Client: My target is a bacterial transcriptional activator domain-containing protein from Pseudomonas otitidis, possibly just one domain: MDTDSEQVILQAFLDQTKTLAATPGGLKDFPRSEFIRARIEQKSLKANRQILNDIAYYWQQAGYHREAIWLLEKILETEPSRTVTHLNLADSLWSEGNSTKAKEHYLIYIQSMRARKKDSLIPARAFNRSQDTLKSIP

The starting minibinder is: MTRAEFRALSSSEQYRRMLAVAARAARHPGRQMTWEEIMILAEMLDFLSDGDLDVSPEQDAELLRLLEEIKRAR

The predicted pose of the binder on its target:
Amino acid sequence: MDTDSEQVILQAFLDQTKTLAATPGGLKDFPRSEFIRARIEQKSLKANRQILNDIAYYWQQAGYHREAIWLLEKILETEPSRTVTHLNLADSLWSEGNSTKAKEHYLIYIQSMRARKKDSLIPARAFNRSQDTLKSIP
Amino acid sequence: MTRAEFRALSSSEQYRRMLAVAARAARHPGRQMTWEEIMILAEMLDFLSDGDLDVSPEQDAELLRLLEEIKRAR
């Protein structure tokens, strides 16, 4: 019940975020993290991890890496093994100049992809930015 | 309008704004909501869950009906 109602709110937020992210400066005056912070501190985020990940992705695409990092880390608190979230988090950490933490998450992503036998789908940047000597790329 | 400004409005005015936003969302499920509409809808959800707004039982029921209609349309 409350989960379905919260999903309506977050989906509407995602739709607006996606639209505004497509325009330079479109998210400048949108109260991005304050709204989401209030919602996830008051409600369980487990049922809405995909919507929240997508919100963080559009923040990331619009250059709001600090906000994206915060939200992606919150998602990982409830699902530490979420493969794609590690890649996205690493990308934003890299963009913010935190190469040490970015490397950690790229390695987690690579390990997860290898465990799933999806090595061939790993983007080259994950290897290059992690300086992983165990790369499988021939 | 900010959340603080919305919460400072009278109960009657908060109800009217919640009703307008909810009715529009229910009638036009494909339309994207503005930030202000999203905030007001979030306040409506919080009110329906455990808020303390001075509205009649009929007003409360109407907001709940619209919320259910929005959920079905999405």

How does it sit?

Consultant: Its third helix lies against the target. Binder W35 touches target F13, F30, P31 and F35, while binder I38, L41, A42 and L45 cover target S5, I9, A12 and F35. Binder D46 forms salt bridges with target R39 and K43. In the binder's loops, Q32 rests on target D15 and hydrogen-bonds to T19, and R74 meets target V8. All structures and outcomes here come from computed predictions, not from measurements.

Client: What does the first trial, A42K/L45Q, do?

Consultant: It makes binding far less likely, by the model. Binder A42 lay against target I9 and F35, and L45 against S5 and I9; now no reliable placement emerges. Polar groups probably suit this greasy patch poorly, though the two mutations cannot be separated.

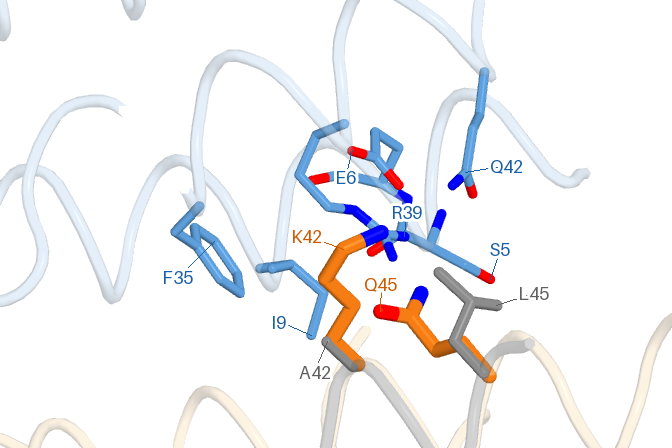
A42K/L45Q laid onto the earlier pose, with old side chains gray, new ones orange, and target residues including S5, I9 and F35 blue. These views use one predicted model apiece and draw its polar contacts as dashes; only those that persist from model to model count as bonds in the text.

Client: And L45Y?

Consultant: By the model, it is less likely to bind than the start, our current lead. Tyrosine keeps target S5 and I9 and hydrogen-bonds to the D2 backbone, but binder L41 loses target I9. The bulky ring may disturb its neighbor's packing.

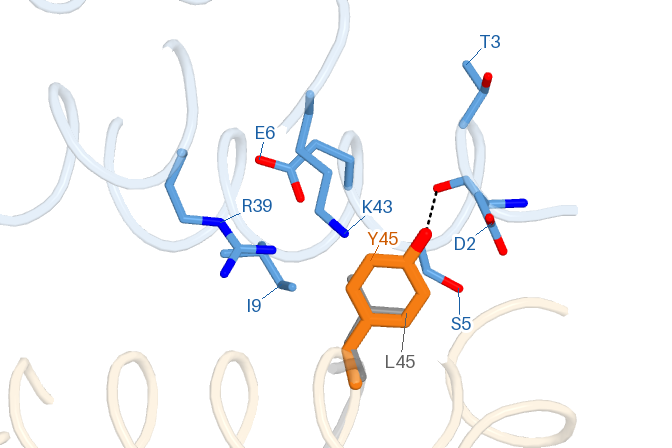
L45Y beside target D2, S5 and I9.

Client: What about I38M/L67H?

Consultant: The model finds binding far less likely. Binder I38 sat against target A12 and F35, while L67, in the fourth helix, only grazed target S5. The variant's position is too uncertain to show which mutation matters.

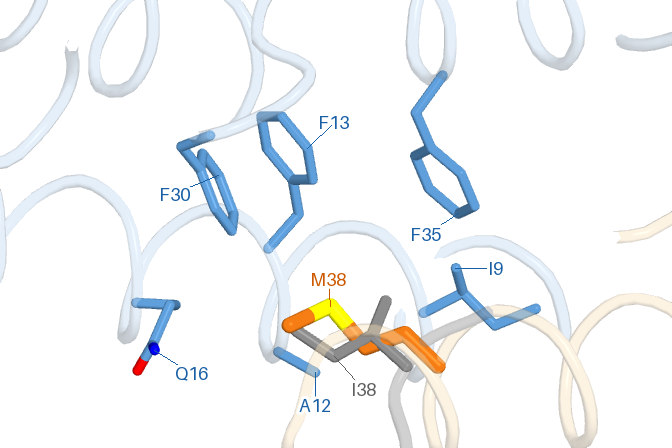
I38M with target A12, F13 and F35.

Client: Suppose the pair is Q32K/I38M?

Consultant: Again far less likely to bind, by the model, with no dependable pose. Lysine may not reproduce glutamine's hydrogen bond to target T19. Flexible methionine replaces branched isoleucine in both trials, which makes it a suspect, but neither isolates it.

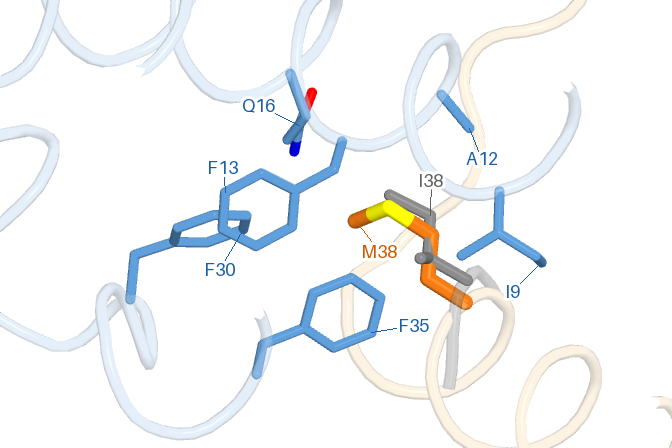
I38M near target I9, A12 and F35.

Client: How does D46V/K71L fare?

Consultant: Predicted binding becomes far less likely. Valine cannot form salt bridges with target R39 and K43, and leucine removes a positive charge that brushed target D4, S5 and V8. Lost charge pairing is plausible, but there is no trustworthy complex to confirm it.

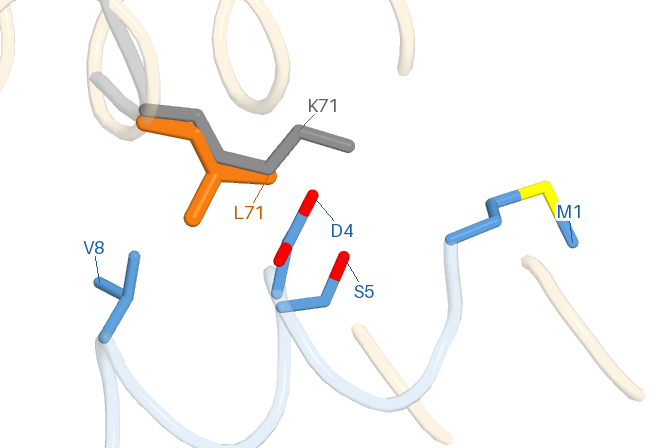
K71L laid onto the earlier pose, near target D4, S5 and V8.

Client: What happens with D46G alone?

Consultant: The design is less likely to bind, according to the model. The salt bridges to target R39 and K43 vanish, and glycine only skims target M1, which binder L45 now also touches. This suggests the acid matters, although glycine may also loosen the helix.

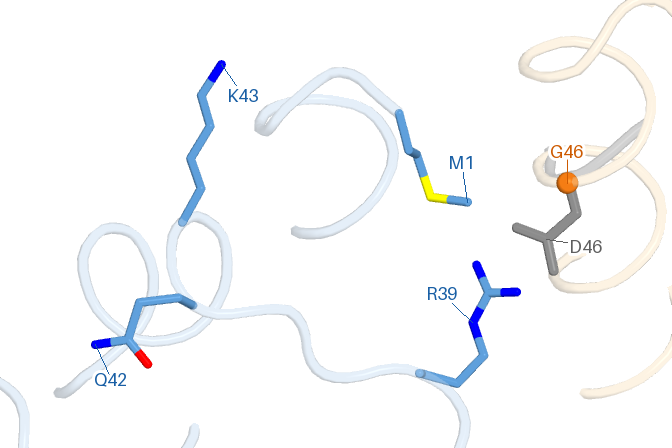
D46G with target M1, R39 and K43.

Client: And Q32R/L41K?

Consultant: Far less likely to bind, by the model. Binder Q32 engaged target D15 and T19, and L41 covered target I9; their replacements cannot be placed with confidence. A charge against hydrophobic I9 could be costly, but arginine may share the blame.

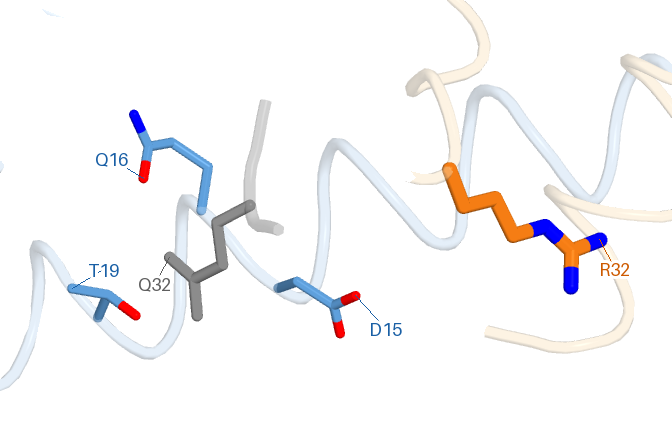
Q32R laid onto the earlier pose, near target D15, Q16 and T19.

Client: What about the hydrophobic pair A42I/L45F?

Consultant: The model rates it far less likely to bind. The original residues fitted against target S5, I9 and F35, whereas the variant finds no convincing seat. Both side chains grow, so crowding may outweigh their hydrophobic appeal.

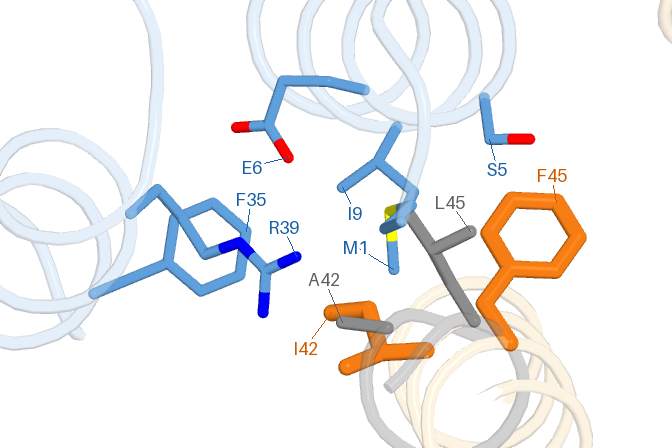
A42I/L45F with target S5, I9 and F35.

Client: How does L45Y/R74Y compare?

Consultant: Binding is less likely than for the current lead, by the model. Binder Y45 adds target E6 to S5 and I9, and Y74 adds target Q11 to V8. However, binder L41 again loses target I9, W35 loses target P31, and Q32 shifts from target D15 to Q16. New contacts seem to come at the expense of existing ones.

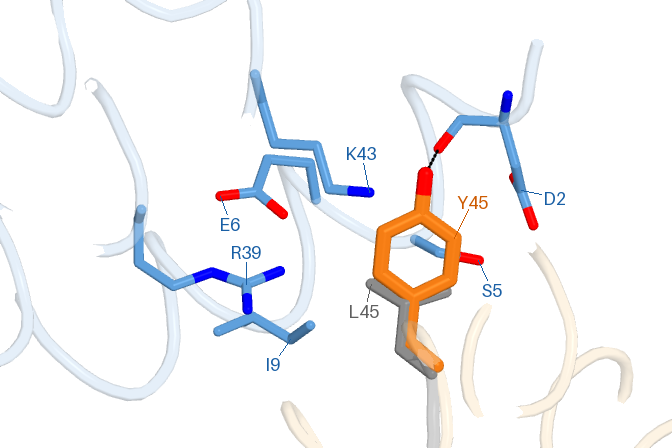
L45Y beside target S5, E6 and I9.

Client: And D46F/S49T?

Consultant: That variant is predicted to be less likely to bind. Phenylalanine gives up the salt bridges to target R39 and K43 and finds no lasting partner. Binder position 49, previously free of the target, just reaches its M1. This fits a need for the acid, without isolating it.

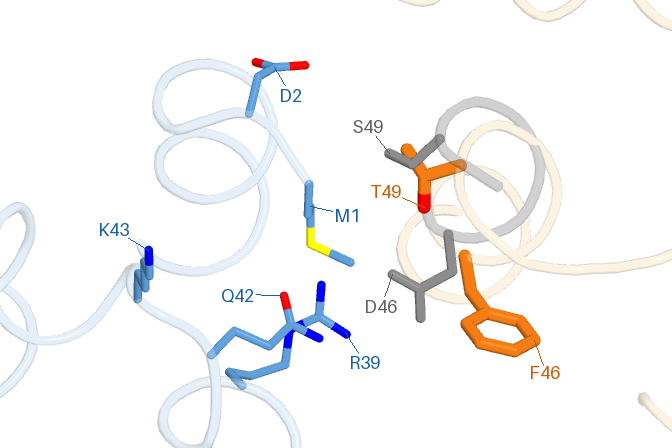
D46F/S49T near target M1, R39 and K43.

Client: What does L45V do?

Consultant: It makes the design more likely to bind, by the model, and this becomes the current lead. Valine retains target S5 and I9, while binder Q32 gains target Q16 and W35 loses target P31. Given tyrosine's result, I infer that a compact hydrophobic residue lets the helix settle better.

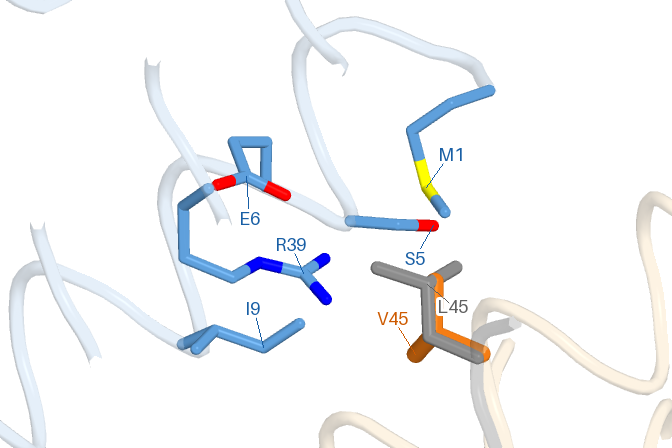
L45V with target S5, E6 and I9.

Client: With V45 in place, what about M33F?

Consultant: The model makes it less likely to bind. This binder loop residue goes from grazing target A12 and Q16 to resting on A12. Binder W35 gains target F35 but loses Q16 and T17, and binder Q32 also loses target Q16. The new ring may displace its neighbors, and M33 stays.

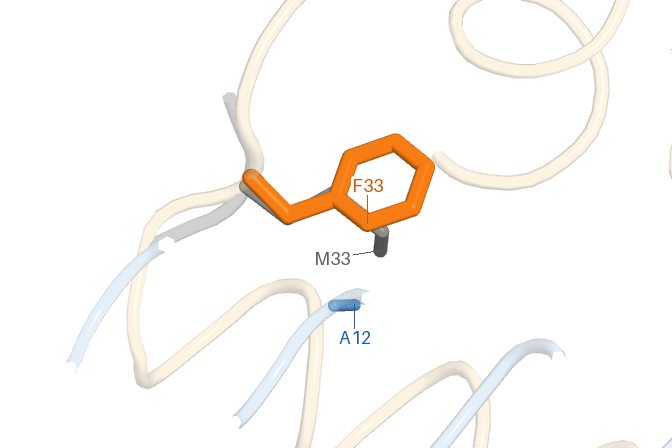
M33F beside target A12.

Client: And S10P/W35F?

Consultant: More likely to bind, by the model, so both mutations enter the current lead. Binder F35 keeps the contacts tryptophan had in the previous lead, target F13, Q16, T17 and L20, and adds L27 and F30. Binder I38 gains target F13. The smaller ring may fit this hydrophobic patch better. Binder position 10 makes no steady contact either way, though proline could act indirectly.

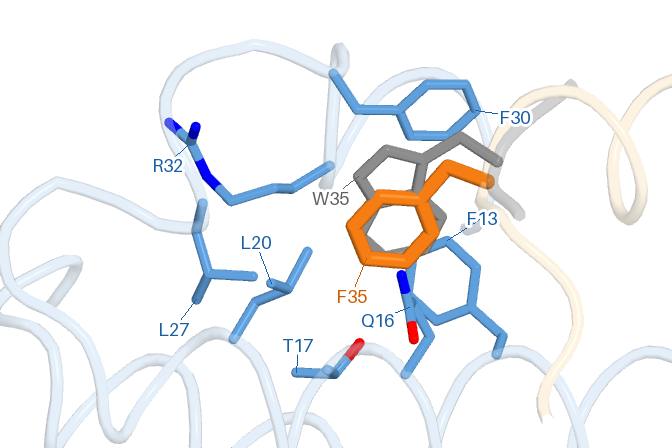
W35F among target F13, L20, L27 and F30.

Client: What comes of P10S/D60I?

Consultant: The model judges binding more likely, so the current lead now has S10 restored and carries I60. Neither position, in a loop and the fourth helix respectively, holds a target contact before or after. Binder L41 regains target I9, but the contacts do not really explain the result or single out either mutation.

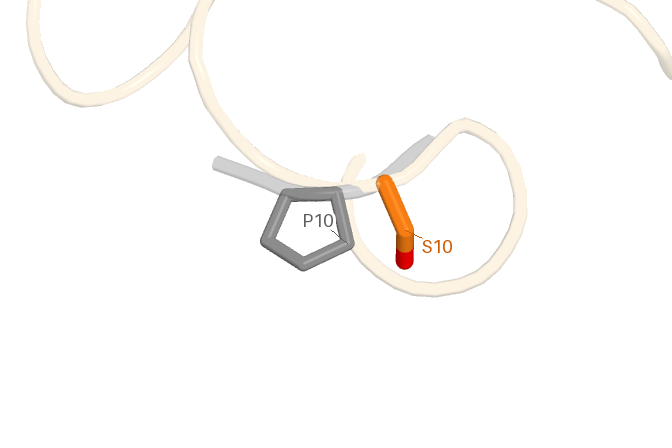
P10S, with no target residue near enough to draw.

Client: How about F35E/D46W?

Consultant: It is far less likely to bind, by the model. Binder F35 nestled among target F13, Q16, L20, L27 and R32; glutamate touches only F30. Tryptophan trades the salt bridge with target R39 for a glancing contact with M1. Contacts gained elsewhere, including binder A42 with target R39, apparently cannot offset losing both the ring and the charge pair.

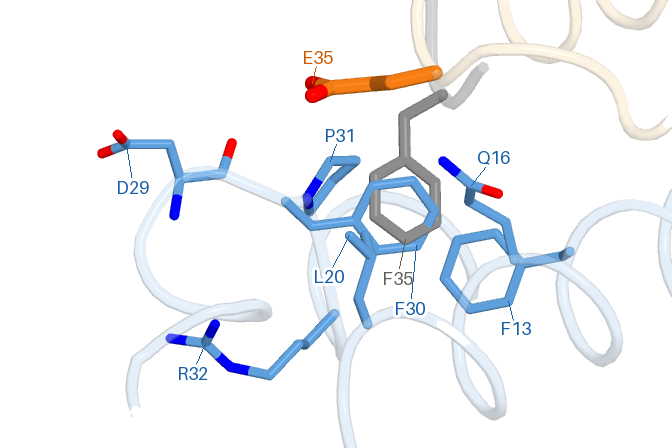
F35E with target F13, L20, F30 and R32.

Client: And K71R?

Consultant: About as likely to bind, by the model, so the current lead keeps lysine. Binder K71 forms a salt bridge with target D2 and lies against D4 and S5; arginine keeps only D4. Meanwhile, binder E68 no longer sits near the like-charged target D2, so loss and relief may cancel.

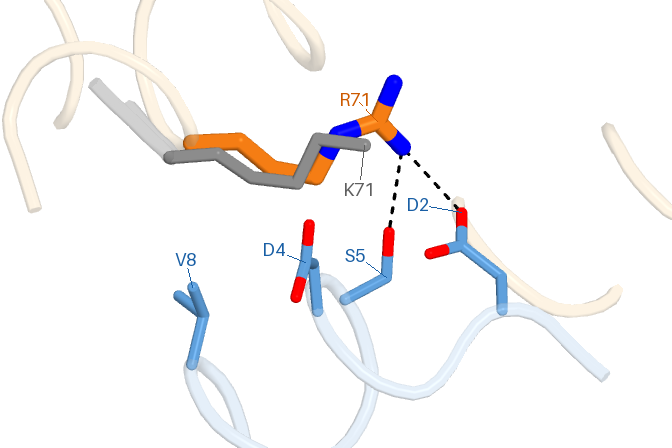
K71R near target D2, D4 and S5.

Client: Which design ranks highest overall?

Consultant: The one carrying W35F/L45V/D60I. By the model, it is far more likely to bind than the start, and its interface is confidently predicted.

Its sequence is: MTRAEFRALSSSEQYRRMLAVAARAARHPGRQMTFEEIMILAEMVDFLSDGDLDVSPEQIAELLRLLEEIKRAR

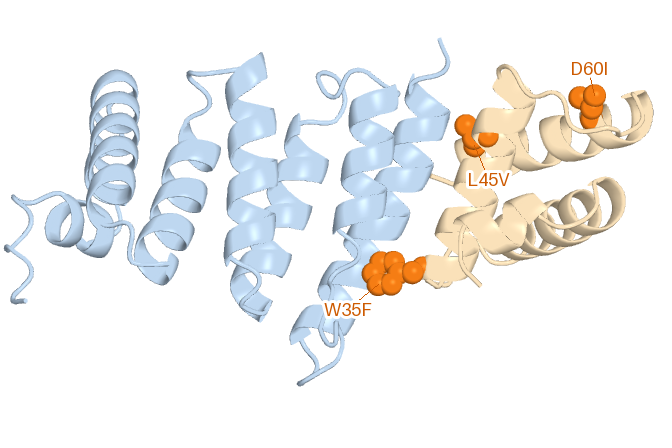
The whole final complex, with the target pale blue, the binder pale orange, and the W35F/L45V/D60I side chains as orange spheres.

Client: So what does this target want from a binder?

Consultant: The predictions favor a closely fitted hydrophobic helix face. On the binder, that means phenylalanine at 35 against target F13, L20 and L27; isoleucine at 38 against target A12, F13 and F35; and L41, small A42 and compact V45 around target I9. Polar binder residues flank this face: Q32 hydrogen-bonds to target T19 and the D15 backbone, acidic D46 pairs with target R39, and either lysine or arginine serves at 71, near target D4.

They disfavor tyrosine at binder position 45, phenylalanine at 33 and losing the acid at 46. Charges at 35, 41 or 42, extra bulk at 42 and methionine at 38 also look worth avoiding, though that evidence comes only from paired mutations.